Engineer: The target is a UspA domain protein from Pseudonocardia.

Target sequence: MTICIAYGPTPEGAAALELGIAESRLRDTPFVVLATERQERFDADAHDGATVRSTIEALLARMAQVGDPGGRVDVVDDGGDAAEALLDLAAGHGATLLVVGVRRRSPVGKLLTGSTAQRLILDSPIPVLVTHAAR

Starting minibinder: LTAEERRRARARREGLEFLEEFQPPDSGVTFSVEVVSIDEDGDAVILFTPLNPEGVLRYRRRRRRRR

Folding the sequences together gives this model.
């Protein structure tokens, strides 16, 4: 059993990561952080050479030092379709839960904002746990 | 209690538990929608569960072919 977390260097990605790690603790279930290379490639301002992969690997190393649950990171080239790539990667890890973050809108904002998040929710054959970007 | 049972008990205590079905237009699939908690900012954490996972997979394959 594995929890997959759809991550990006965005407030909604950070919220998904936080919730997914908390859920991993509650369920005593390992997690995998999933991301796409398109996000890393477009970030020409990567500070000190940091990438999504290296950022998450540093977090995982810190968690391991204090005995937190085991986690991994896997980054995929999305081929122009981030949602499909992430769903295929989650399936490859045998995910039983997918954690997704959505952009914050007005209180009456649409549930299905952002094409990648909408696609993940609608196209997932497994349960999707949805949270919002932090205020 | 399991983690899931604790989460539901909390949502019921706060008056938030319900199951609602959701079917996106033209999808051919239906989802159970459940509010599992309210976070510190007052936003709902929502669980979407496909009622027919095999139908979701078939629908995805058909859309891929049209691309």
């Amino acid at each position: 059993m594995t929890i997959c977390i759809a991550y990006g260097p965005t407030p909604e990605g950070a919220a998904a990561l936080e919730l997914g790690i908390a859920e991993s603790r509650l369920r005593d279930t390992p997690f995998v952080v999933l991301a796409t290379e398109r996000q890393e490639r477009f970030d020409a301002d990567a500070h000190d050479g940091a990438t999504v992969r290296s950022t998450i690997e540093a977090l995982l190393a810190r968690m391991a030092q204090v005995g937190d649950p085991g986690g991994r990171v896997d980054v995929v080239d999305d081929g122009g379709d981030a949602a499909e790539a992430l769903l295929d990667l989650a399936a490859g890890h045998g995910a039983t839960l997918l954690v997704v973050g959505v952009r914050r809108r007005s209180p009456v904002g649409k549930l299905l904002t952002g094409s990648t998040a909408q696609r993940l929710i609608l196209d997932s054959p497994i349960p999707v746990l949805v949270t919002h970007a932090a205020r | 209690l399991t983690a899931e049972e604790r989460r539901r008990a909390r949502a019921r205590r706060e008056g938030l538990e319900f199951l609602e079905e959701f079917q996106p237009p033209d999808s051919g699939v239906t989802f159970s929608v459940e509010v599992v908690s309210i976070d510190e900012d007052g936003d709902a954490v929502i669980l979407f569960t496909p009622l027919n996972p095999e139908g979701v997979l078939r629908y995805r394959r058909r859309r891929r072919r049209r691309r």

Analyst: All structures and outcomes here are computed, not measured, with each effect judged by comparing predicted interfaces.

Engineer: How would binding shift if the binder took on D43N, V45I and L47P?

Analyst: It is predicted to weaken sharply, with no reliable pose, so the starting design remains the incumbent. All three sit on the binder's second strand, which pairs with the target's backbone. D43 forms salt bridges with target R104 and R135, while V45 and L47 rest against target L129. Proline could disrupt that strand, though this design doesn't isolate it.

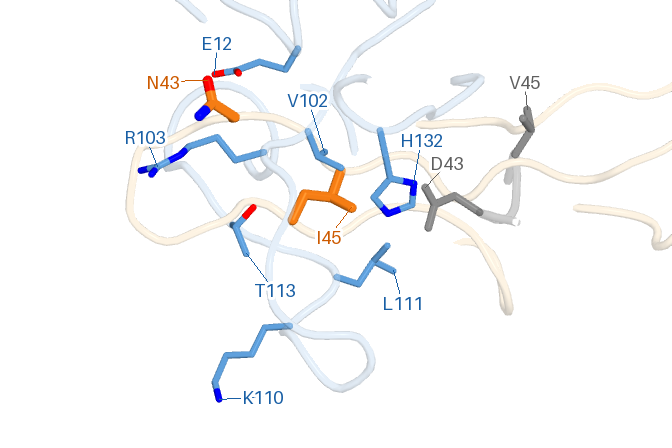
D43N and V45I overlaid on the earlier pose near target R103 and H132, with old side chains gray, new ones orange and target residues blue. Here and below, any dashes link polar atoms that lie close in one sampled model; a bond that most other predictions lack is treated as absent in the text.

Engineer: Is it true that F22Q, T30I and R60M would leave binding unaffected?

Analyst: No, predicted binding rises greatly, and this becomes the incumbent. In the binder's first helix, F22 only grazes target L122, whereas Q22 hydrogen-bonds to target Q118, and nearby F18 now settles against target Q118, I121 and L122. Loop position 30 has no lasting contact either way. In the second helix, M60 gives up salt bridges to target E84 and D88. No single replacement can take the credit.

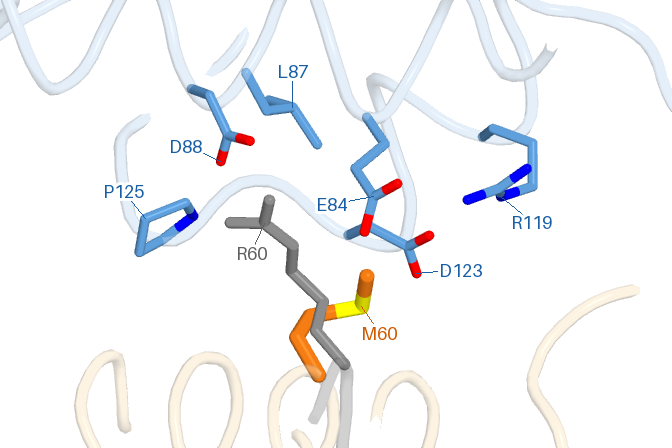
R60M near target E84, D88 and D123.

Engineer: Do E14A, Q22N and Q23N push affinity up or down?

Analyst: Neither, by the prediction, so the incumbent stays. Binder N22 loses the hydrogen bond but still touches target Q118. A14, in the first helix, and N23, in the following loop, merely brush the target.

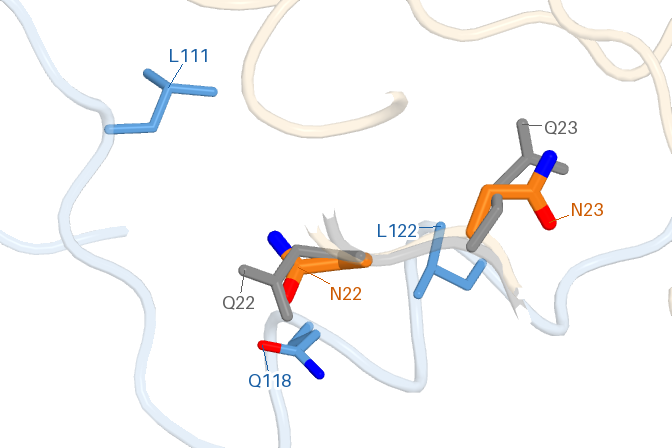
Q22N and Q23N near target Q118 and L122.

Engineer: Describe how the E14D design binds compared with the incumbent.

Analyst: It is expected to bind about equally and isn't kept. Neither acidic side chain holds a steady contact.

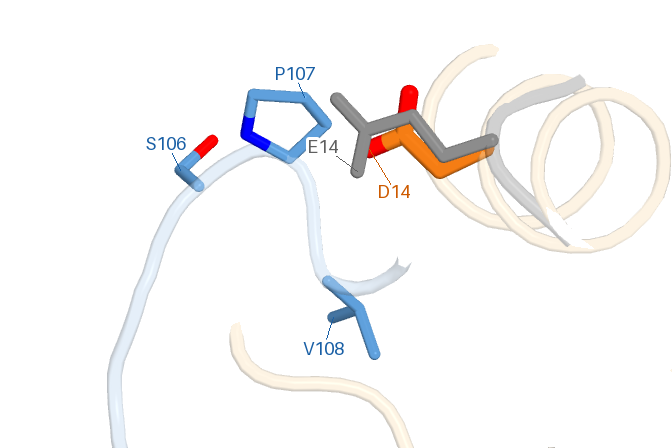
E14D near target S106, P107 and V108.

Engineer: How would binding shift with A11S, F18G and A44G?

Analyst: Predicted binding falls steeply, leaving no dependable pose. Binder A11 has no steady contact, and A44 hydrogen-bonds through its backbone to target H132. F18G removes the ring covering target Q118, I121 and L122, a plausible cause, although the glycines might also loosen the helix and strand.

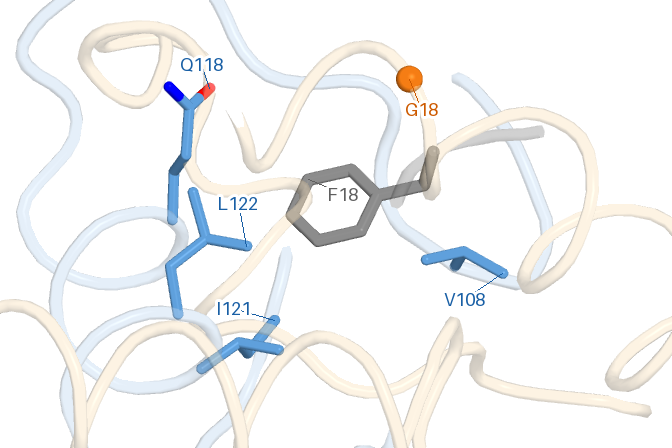
F18G overlaid on the earlier pose near target Q118, I121 and L122.

Engineer: Would Q22N, D43N and I46T leave binding unaffected?

Analyst: Yes, essentially, in the prediction, so the incumbent stands. Binder N43 trades its salt bridges for a hydrogen bond to target R105's backbone and contact with H132. T46 keeps the strand's backbone bond to target V130, which needs no particular side chain.

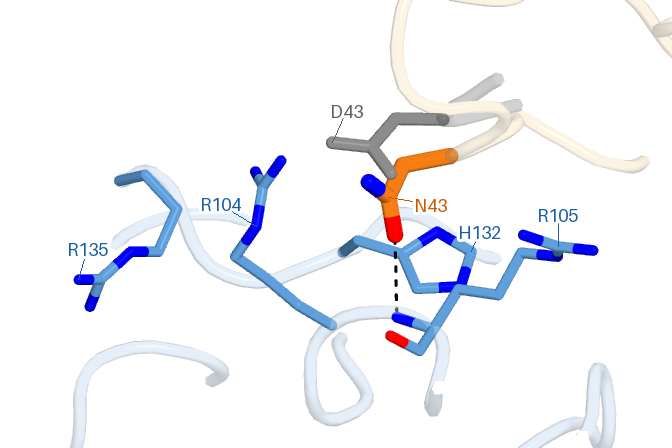
D43N near target R104, R105, H132 and R135.

Engineer: I'd welcome your opinion on whether V45Y, P50E and M60H push affinity up or down.

Analyst: Far down, as modelled, and the pose becomes uncertain. Binder V45 lies against target L19 and L129, P50 against target P125 and I126, and M60 against target D123. A bulky tyrosine or charged glutamate may fit those first two nonpolar patches poorly.

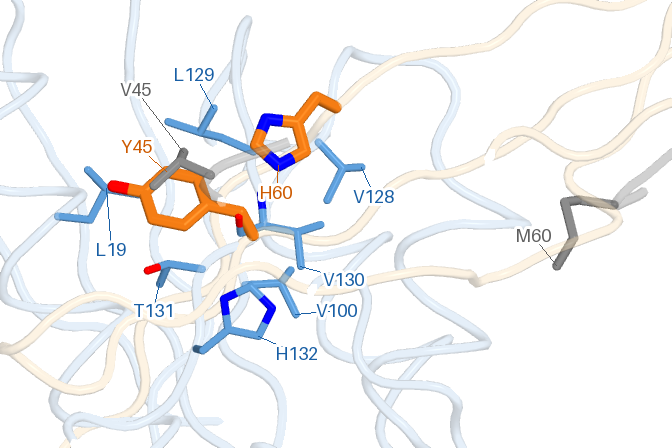
V45Y and M60H overlaid on the earlier pose, with target L19 and L129.

Engineer: How does the design with D41W, D43E and A44Q compare with the incumbent?

Analyst: It is predicted to bind more weakly. Binder loop position 41 loses its salt bridge to target R135, and E43, though still acidic, loses those to target R104 and R135. These losses seem to outweigh Q44's added contact with target H132.

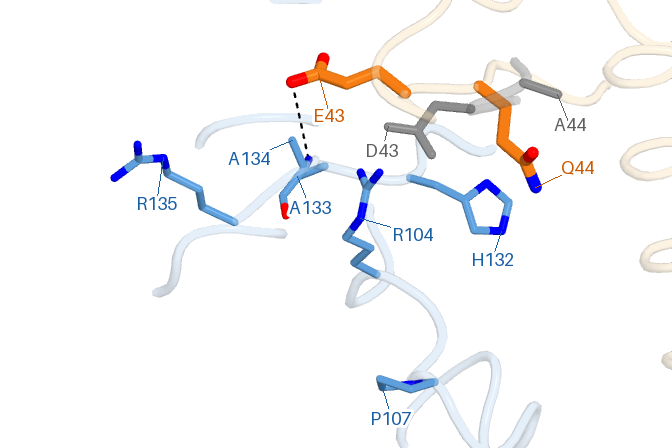
A44Q and D43E near target R104, H132 and R135.

Engineer: What would T2S, Q22N and F31Y do to binding?

Analyst: No shift is predicted, and none is kept. Binder position 2 stays off the interface, and N22 still touches target Q118. On the first strand, Y31 exchanges packing against target L122 for a hydrogen bond to its backbone.

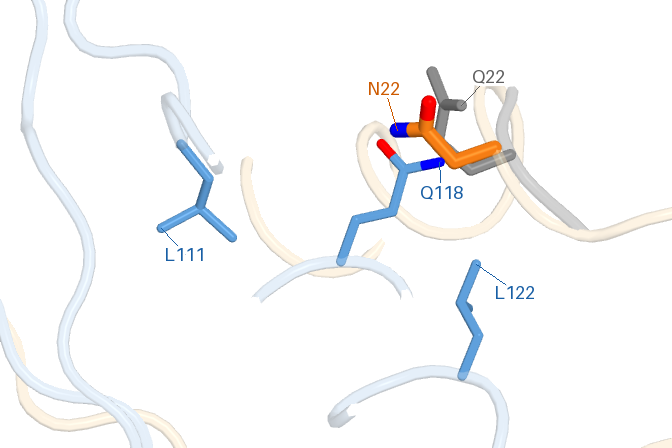
Q22N near target L111, Q118 and L122.

Engineer: Is it true that F31Q would leave binding unaffected?

Analyst: Yes, computed binding holds level, and the incumbent stays. A hydrogen bond to target I121's backbone replaces the ring's contact with L122, suggesting that a ring is optional here.

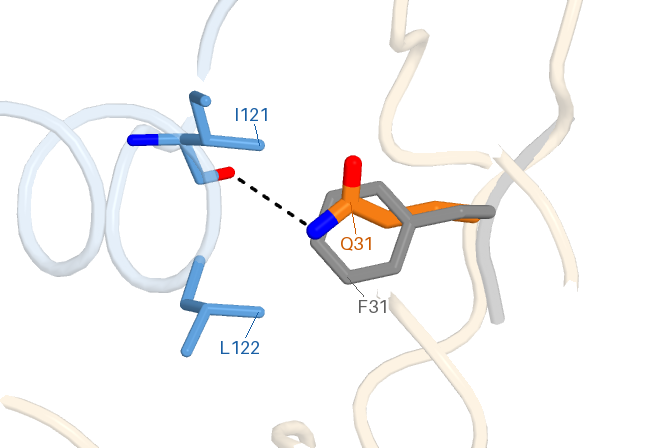
F31Q near target I121 and L122.

Engineer: Do V36T, P50Y and R63E move affinity up or down?

Analyst: Sharply down in the prediction, with no trustworthy pose. In the incumbent, V36 touches target L129, P50 fits against target P125 and I126, and R63 sits near the like-charged target R119. Both designs replacing P50 fare badly, which suggests it matters, but each carries other replacements.

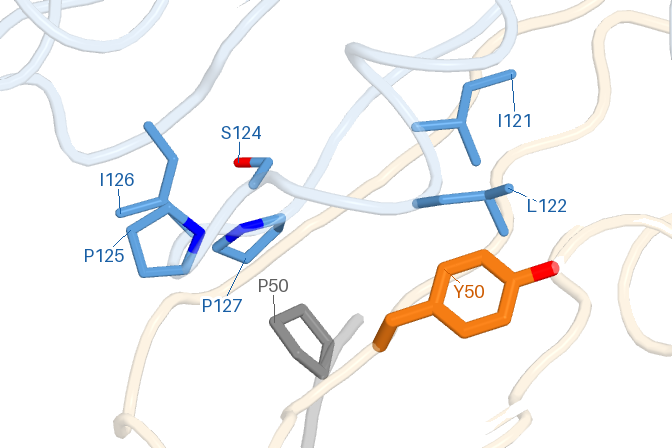
P50Y overlaid on the earlier pose near target P125 and I126.

Engineer: Describe how the P53F design binds relative to the incumbent.

Analyst: About the same, as modelled, so it isn't adopted. Binder position 53 loses its contact with target P125, and other second-helix contacts lapse too. The contacts don't clearly explain why that costs so little.

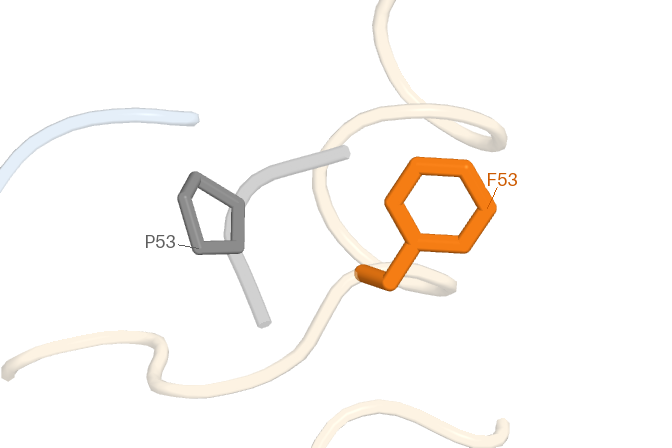
P53F, with the old binder overlaid on the new pose and no target residue close enough to draw.

Engineer: How would binding shift with V45I, P53Y and R64I?

Analyst: It isn't expected to shift, so the incumbent remains. Binder I45 preserves the packing against target L19 and L129, Y53 meets target S124 and P125, and I64 drops the salt bridges to target E84 and D88. With V45I and D43N each tolerated in other company, L47P looks the likeliest cause of the earlier collapse.

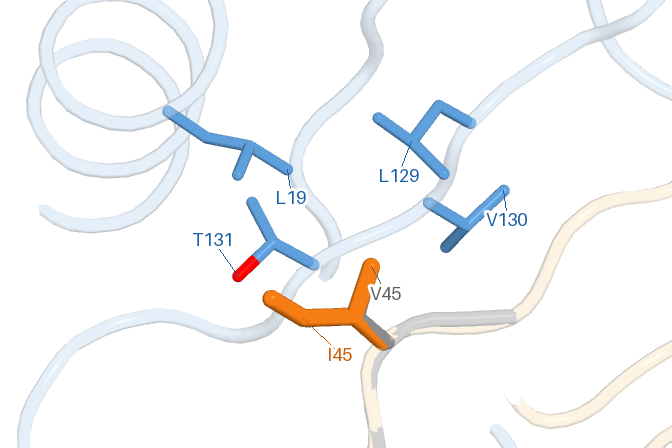
V45I near target L19 and L129.

Engineer: Would D41Q, V56H and R64N leave binding unaffected?

Analyst: Yes, predicted binding is essentially unchanged, and none carries forward. Binder Q41 still touches target R135, H56 hydrogen-bonds to the backbone of target D123 and S124, and N64 loses contact. The salt bridges from 41 and 64 appear dispensable or compensated.

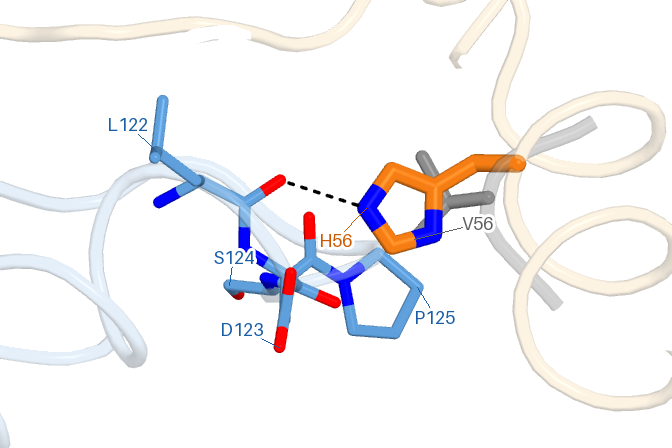
V56H near target D123, S124 and P125.

Engineer: Do E14T, D41H and T49F push affinity up or down?

Analyst: Neither direction is predicted, so the incumbent holds. Binder T14 reaches the target loop from G109 to L111, F49 leans on target P127, and H41 touches target R135 without a salt bridge. Extra contacts need not add up to a gain.

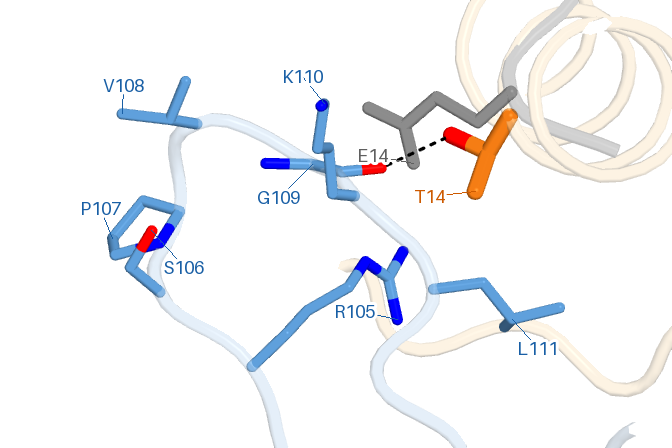
E14T near target G109, K110 and L111.

Engineer: How does the M60R design compare with the incumbent?

Analyst: It is predicted to bind more tightly and becomes the incumbent. Methionine touches only target D123. Arginine keeps that contact, adds target L87 and restores salt bridges to E84 and D88, so its positive charge appears to suit this acidic patch. The earlier gain therefore probably comes despite R60M.

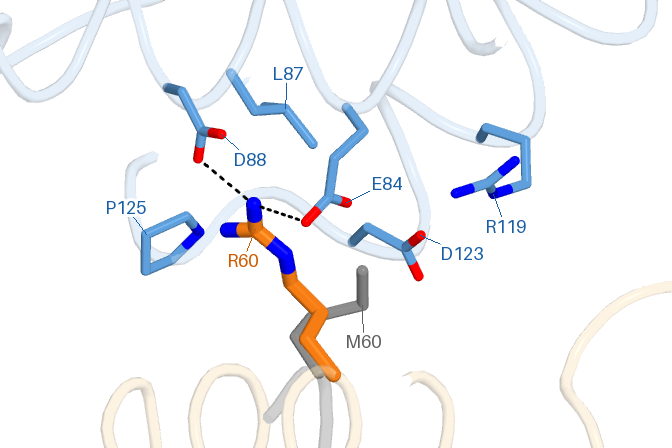
M60R near target E84, L87, D88 and D123.

Engineer: How would binding shift if the binder took on F18I, Q22D and D43F?

Analyst: It is predicted to weaken greatly, and no reliable pose emerges. Binder F18 spans target L111, T113, Q118, I121 and L122, a surface isoleucine may be too small to cover. Q22D also puts a charge beside target Q118, and D43F removes the acid facing target R104 and R135. Any of these could contribute.

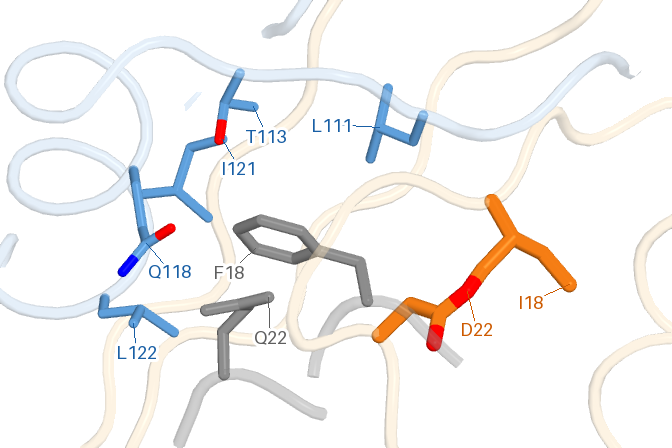
F18I and Q22D overlaid on the earlier pose near target L111, Q118 and L122.

Engineer: Is it true that Q23N would leave binding unaffected?

Analyst: Yes, essentially, as computed, and it isn't kept. Binder N23 packs against target L122, which Q23 only skims, without evident benefit.

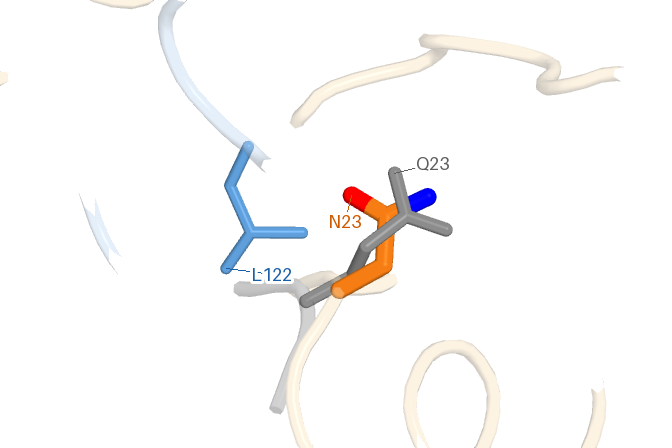
Q23N near target L122.

Engineer: Which design is best overall?

Analyst: The one carrying F22Q and T30I, with R60 restored. It is predicted to bind far better than the start, with a confidently modelled interface.

Final sequence: LTAEERRRARARREGLEFLEEQQPPDSGVIFSVEVVSIDEDGDAVILFTPLNPEGVLRYRRRRRRRR

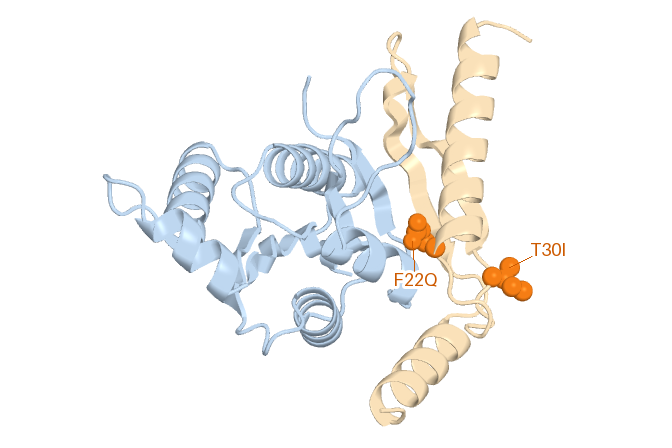
The final complex, with the target pale blue, the binder pale orange, and F22Q and T30I as orange spheres.

Engineer: What does this target want from a binder?

Analyst: The predictions favor a strand whose positions 46 and 48 pair with the backbone of target V130 and V128, with valine or isoleucine at 45 and nonpolar L47, F48 and P50. They also favor an aromatic ring at binder 18 over target I121 and L122, an amide at 22 beside target Q118, and aspartate or asparagine at 43. Arginine at 60, facing target E84 and D88, is the only gain isolated by a single replacement. Binder positions 14, 23, 31 and 53 look tolerant.

They disfavor proline at binder 47, bulk at 45, replacing F18 or P50, and losing the salt bridges from 41 and 43 together, though each warning is inferred from designs with several replacements.